# Side-chain replacements in a minibinder against a WXG100 protein

The target is a WXG100 family type VII secretion target from Kitasatospora.

Target sequence: MASDNTITPAEFKVDLAQLADAIVIVGARKDSITNEVSIINGIFQQAESCWTGPAGTSFASFQAEFTQDMLALNDLLAEMVTRMTAAHDQYVQVEEANTANFQTSKA

Starting binder: DDEILALFLEALGISDRILRNIDEQFEEVGDDEERVETLSRIQSITKRINSTISSLVELVRNS

Co-folded model of the target and the binder:
């Protein structure tokens, strides 16, 4: 049977490696953002003693909304890492199945 | 993957909303130097976050 290169192993390995690299990059960016959020929370704590009275009430509402949005952002970033990892694992399972299935000869 | 891109775009939208809320707060604090400095620090960090998310969106679109 003639060799059929409809699905090339090199192209699949490159795509899988690119996805793995993207996961690392996204994870590093998520960690950087988490650290920056922590810095902002420190700034809020410093500002808390300086922003009292009527101006403090307006600032407290802003801080609460900001905190809620940052938590939602962190949750989305974590979910993105989780979904990219799951996709990578799914591709690994497909690669294992393709290597093992149907009498395709690969030495 | 359309789902992954949608999550990144949602994250970008949240960071854009935060930047707009910061702009509104600048209007409320006026020329109070201490509060302007505080908001400026928060804005600078949030802009870096927004830029980082924007670069992640481009990474996903180009992959």
């Amino acid at each position: 049977m003639a060799s059929d290169n409809t699905i090339t192993p090199a192209e699949f390995k490159v795509d899988l490696a690119q996805l793995a690299d993207a996961i690392v990059i996204v994870g590093a960016r998520k960690d950087s953002i988490t650290n920056e959020v922590s810095i902002i929370n420190g700034i809020f704590q410093q500002a808390e003693s300086c922003w009292t009275g009527p101006a403090g009430t307006s600032f407290a509402s802003f801080q609460a909304e900001f905190t809620q949005d940052m938590l939602a952002l962190n949750d989305l970033l974590a979910e993105m890492v989780t979904r990219m990892t799951a996709a990578h694992d799914q591709y690994v399972q497909v690669e294992e199945a393709n290597t093992a299935n149907f009498q395709t000869s690969k030495a | 993957d359309d789902e992954i891109l949608a999550l990144f775009l949602e994250a970008l939208g949240i960071s854009d909303r935060i930047l707009r809320n910061i702009d509104e707060q600048f209007e409320e604090v006026g020329d109070d130097e201490e509060r302007v400095e505080t908001l400026s620090r928060i804005q600078s960090i949030t802009k870096r976050i927004n830029s980082t998310i924007s670069s992640l969106v481009e990474l996903v679109r180009n992959s």

All structures and outcomes here are computed, not measured by experiment.

## 1. Gln25Met

Gln25, in the binder's first helix, rests against target Phe62. In terms of predicted binding, Gln25Met is a step backward from the starting design. The variant cannot be placed reliably on the target, so its contacts offer no explanation.

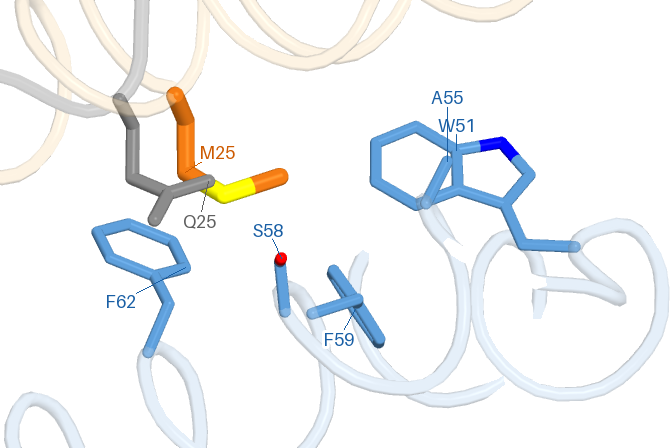
Gln25Met, with the old side chain in gray, the new one in orange, and target residues including Trp51, Ser58 and Phe62 in blue. Only one of the repeated predictions is pictured each time, with dashes for its possible hydrogen bonds; only those that persist from model to model count as bonds in the text.

## 2. Ile53Leu

Ile53, in the binder's second helix, touches target Leu73. With Ile53Leu, the predicted affinity stays about where it was. Leucine also reaches target Ile33, and binder Gln25 gains a hydrogen bond to target Ser58, but these additions apparently count for little. Isoleucine stays.

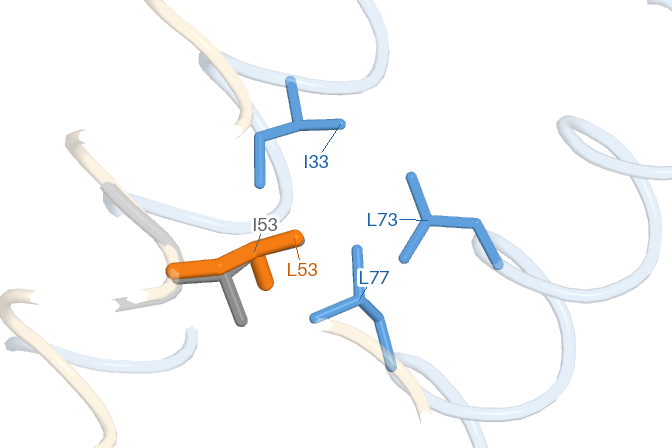
Ile53Leu beside target Ile33, Leu73 and Leu77.

## 3. Arg35Lys + Ser55Glu

In the binder's second helix, Arg35 lies against target Trp51, while Ser55 only grazes target Arg29. For Arg35Lys + Ser55Glu, predicted binding improves on the starting design, and both replacements are carried forward. Lys35 keeps the tryptophan contact, and Glu55 forms a salt bridge with Arg29. The new charge pair is a plausible cause, but neither replacement is tested alone.

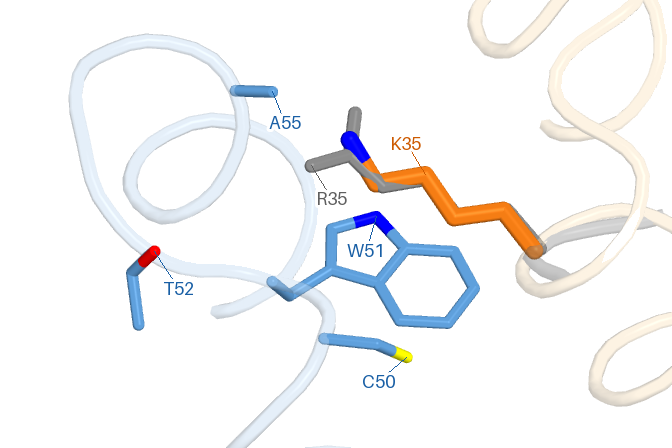
Arg35Lys with target Cys50, Trp51, Thr52 and Ala55.

## 4. Arg17His

Arg17, in the binder's first helix, makes a salt bridge with target Asp69. In terms of modelled binding, Arg17His is neither a gain nor a loss relative to the best design so far. Histidine hydrogen-bonds to target Glu65 and Asp69 and leans on Glu65, which may compensate for the lost bridge. Arginine is retained.

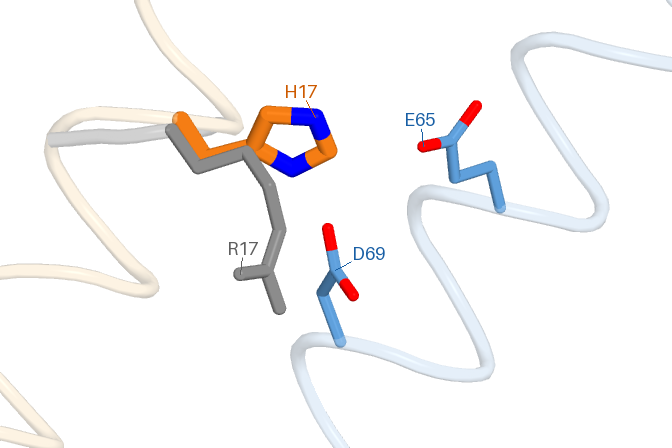
Arg17His near target Glu65 and Asp69.

## 5. Phe8His

Phe8, early in the binder's first helix, sits against target Val26 and Met80. With Phe8His, the computed affinity falls, and the replacement is dropped. Histidine keeps only the Met80 contact, and its smaller, more polar ring probably suits this hydrophobic patch less well.

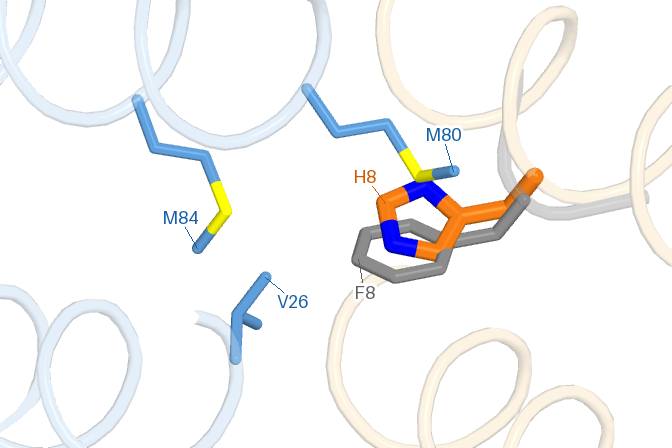
Phe8His with target Val26, Met80 and Met84.

## 6. Glu10Tyr

Binder Glu10, on the same helix, touches target Leu76. For Glu10Tyr, predicted binding is essentially unchanged from the best design so far, which keeps its glutamate. Tyrosine meets the same leucine and finds no other partner, so the ring seems to add little.

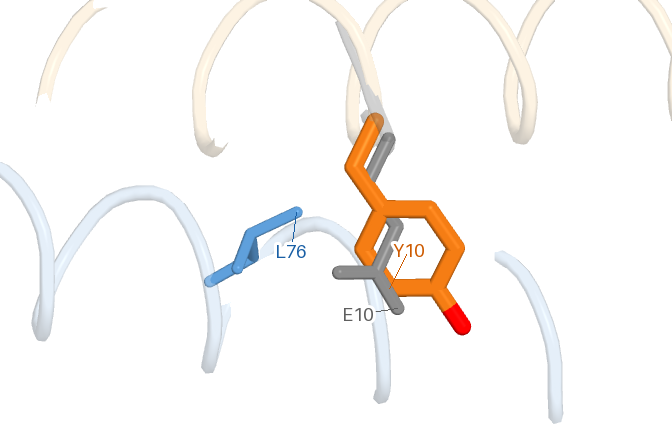
Glu10Tyr next to target Leu76.

## 7. Lys35Asp

Lys35, near the start of the binder's second helix, lies against target Trp51. In terms of predicted binding, Lys35Asp is a large step backward, so lysine stays. No dependable model of the complex emerges. Arginine and lysine both offer the tryptophan a long, positively charged side chain, and short, acidic aspartate may be unable to stand in for them.

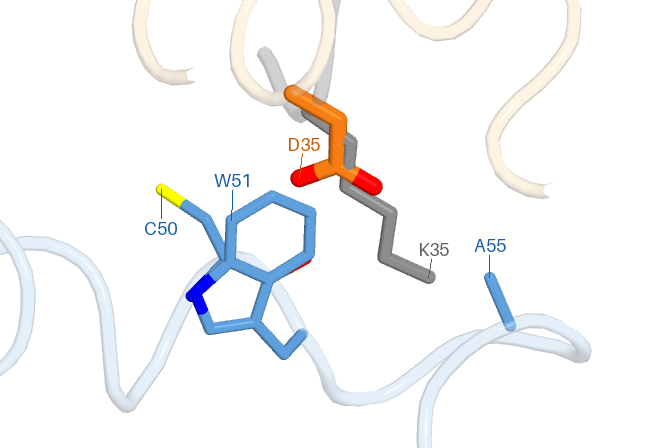
Lys35Asp with target Cys50, Trp51 and Ala55.

## 8. Thr38Ile

Binder Thr38, a turn further along, also touches target Trp51. With Thr38Ile, the predicted affinity rises sharply, making this the best design so far. Isoleucine contacts target Ala47 and Cys50 as well as Trp51. The likely reason is that a larger, wholly nonpolar side chain covers this hydrophobic patch better than one bearing a hydroxyl.

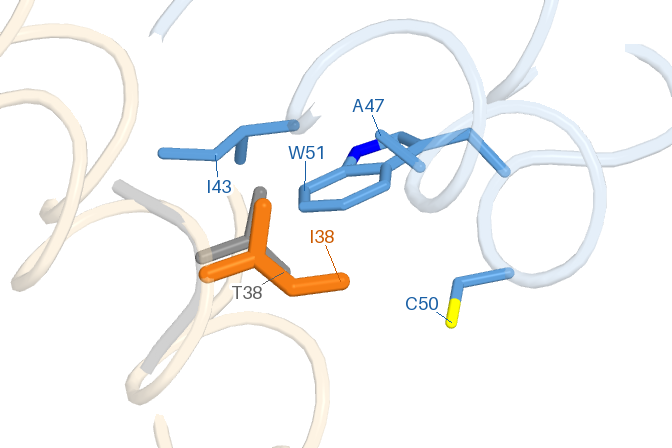
Thr38Ile among target Ile43, Ala47, Cys50 and Trp51.

## 9. Ser63Leu

Ser63, the binder's last residue, lies beyond the second helix and has no lasting contact with the target. For Ser63Leu, computed binding improves on the best design so far, and the replacement is kept. Leucine settles against target Gln18, Leu19 and Ala22, probably anchoring the tail. Elsewhere, binder Phe8 reaches target Met84, and binder Lys35 trades packing against target Cys50 for a hydrogen bond to its backbone.

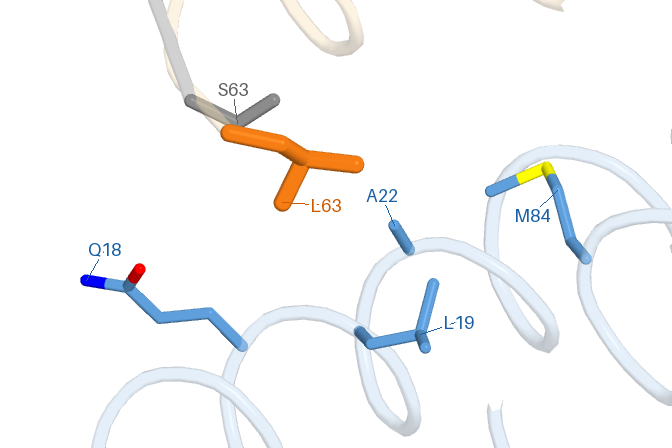
Ser63Leu with target Gln18, Leu19, Ala22 and Met84.

## 10. Leu39Trp

Leu39, in the binder's second helix, rests on target Trp51. In terms of expected binding, Leu39Trp is a step backward and is not kept. Tryptophan touches target Trp51, Phe59 and Phe62, and binder Ile53 picks up target Ile33. However, binder Ala11, Val29 and Ile42 lose target Leu76, Trp51 and Phe66, respectively, suggesting that the bulky ring shifts how both helices sit.

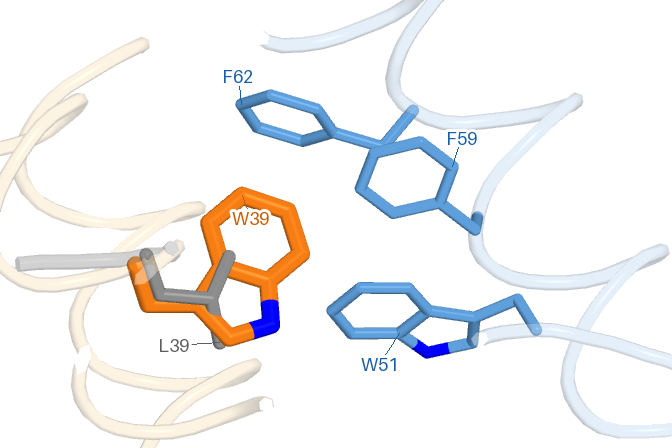
Leu39Trp beside target Trp51, Phe59 and Phe62.

## 11. Ile49Pro

Ile49, midway along the binder's second helix, contacts target Ile33, Glu36 and Met70. With Ile49Pro, the predicted affinity falls steeply, so isoleucine remains. Proline makes no stable contact with the target. Binder Lys35 also loses its hydrogen bond to target Cys50, and binder Arg48 its salt bridge with target Glu36. Lacking a backbone amide hydrogen, proline probably distorts the helix as well.

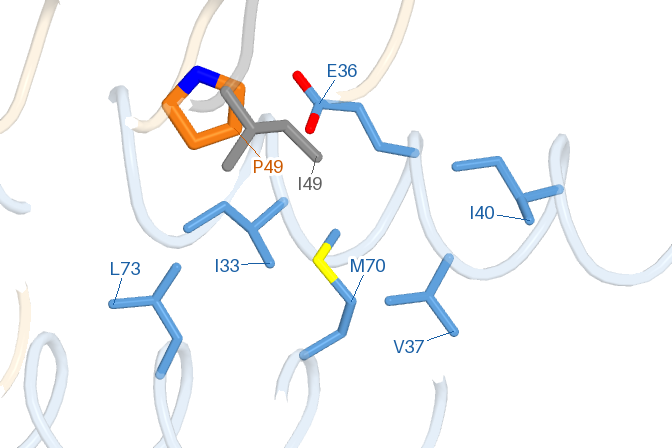
Ile49Pro with target residues including Ile33, Glu36 and Met70.

## 12. Arg48Thr

The neighbouring binder residue, Arg48, pairs with target Glu36. For Arg48Thr, modelled binding holds level with the best design so far, and arginine stays. Threonine only brushes the glutamate, which suggests that the salt bridge contributes little overall.

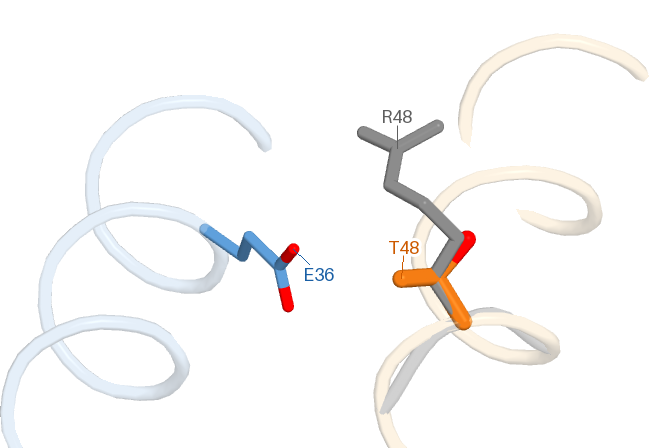
Arg48Thr near target Glu36.

## 13. Ala11His

Ala11, in the binder's first helix, touches target Leu76. In terms of predicted binding, Ala11His is a major setback and is discarded. Histidine contacts target Leu73, Leu76, Leu77 and Met80 and hydrogen-bonds to the Leu73 backbone. Meanwhile, binder Lys35 loses its hydrogen bond to target Cys50, and binder Ile42 loses target Ile40. The added contacts may reflect a polar ring crowded into a tight hydrophobic space.

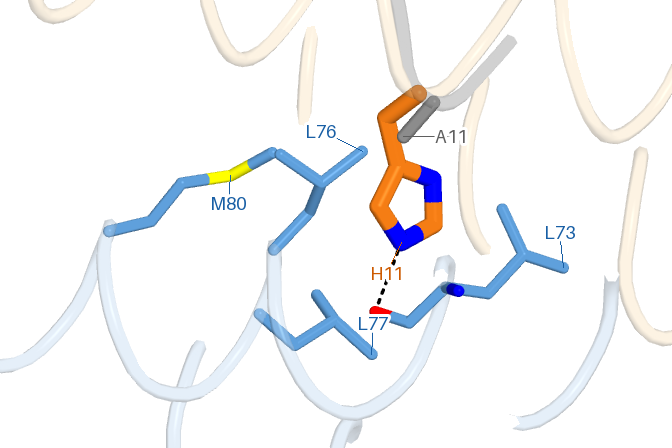
Ala11His among target Leu73, Leu76, Leu77 and Met80.

## 14. Ile53Leu

Binder Ile53 still touches target Leu73, now in a design carrying Ile38 and Leu63. With Ile53Leu, the computed affinity again stays about where it was, and the replacement is not adopted. Leucine adds target Ile33 while binder Leu63 loses target Leu19, possibly an even trade.

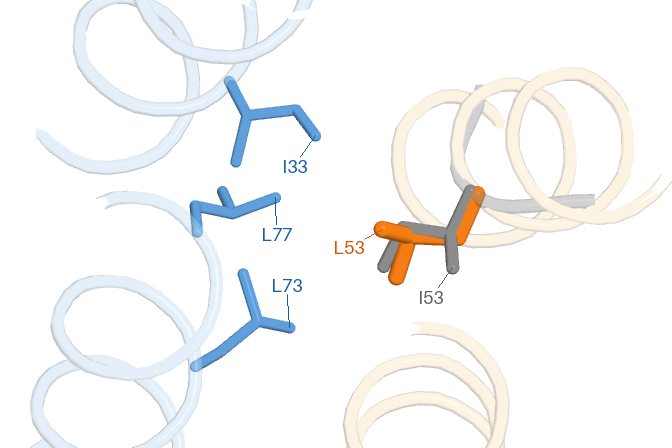
Ile53Leu with target Ile33, Leu73 and Leu77.

## 15. Ile42Asn

Ile42, in the binder's second helix, nestles among target Ile40, Ile43, Phe44 and Phe66. For Ile42Asn, predicted binding deteriorates greatly, and isoleucine is retained. Asparagine keeps all but Phe66, while binder Ile38, Leu39 and Ile49 lose target Cys50, Trp51 and Met70, respectively. Burying an amide among nonpolar groups is probably costly and appears to loosen the packing along the helix.

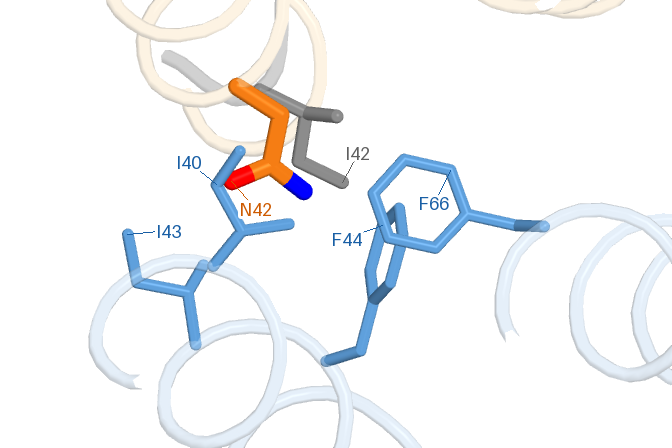
Ile42Asn among target Ile40, Ile43, Phe44 and Phe66.

## 16. Ser40Gly + Ile53Leu

In the binder's second helix, Ser40 has no persistent partner on the target, and Ile53 touches target Leu73. In terms of predicted binding, Ser40Gly + Ile53Leu is neither a gain nor a loss, and the pair is not kept. Gly40 likewise finds no partner, Leu53 adds target Ile33, and binder Leu63 again loses target Leu19. The resemblance to Ile53Leu alone suggests that the glycine matters little.

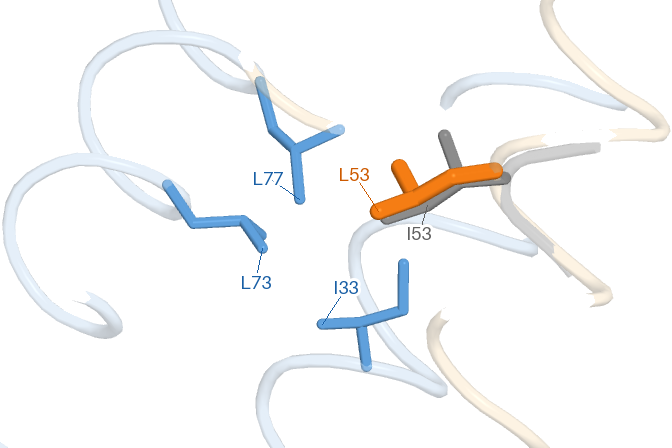
Ile53Leu alongside target Ile33, Leu73 and Leu77.

## The final design and what the target wants

The best design overall is variant 9, which carries Arg35Lys + Thr38Ile + Ser55Glu + Ser63Leu. It is predicted to bind far better than the starting design, and its interface is modelled with confidence.

Final sequence: DDEILALFLEALGISDRILRNIDEQFEEVGDDEEKVEILSRIQSITKRINSTISELVELVRNL

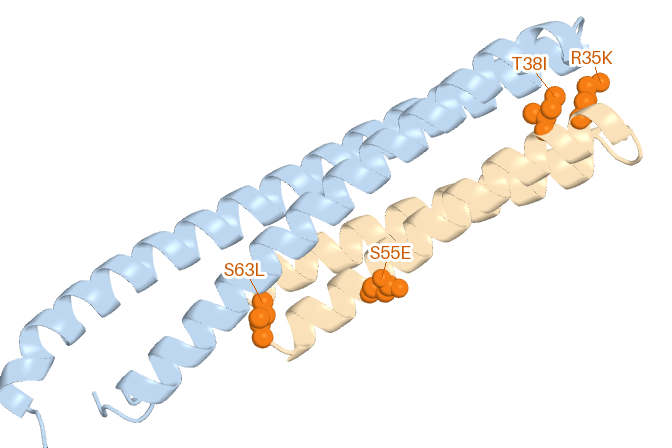
The whole final complex, with the target in pale blue, the binder in pale orange, and side chains that differ from the start as orange spheres.

The predictions favor two helices presenting a long hydrophobic face. On the binder's second helix, that means nonpolar Ile38 against target Ala47, Cys50 and Trp51, Ile42 in the cluster around target Phe44 and Phe66, and Ile49 against target Ile33 and Met70. A leucine at binder position 63 extends this face to target Leu19 and Ala22. On the first helix, position 8 does better with a hydrophobic ring and position 11 with a small side chain.

Among the binder's charged positions, the predictions favor a long, basic residue at 35, beside target Trp51. Individual salt bridges seem less important: those of Arg17 and Arg48 can be replaced with little predicted change, and the one from Glu55 is not among the final model's contacts. Binder position 10 accepts glutamate or tyrosine, and 53 isoleucine or leucine.

The predictions argue against histidine at binder positions 8 and 11, methionine at 25, aspartate at 35, tryptophan at 39, asparagine at 42 and proline at 49. They favor adding nonpolar contact toward the ends of the interface while preserving the close fit in between.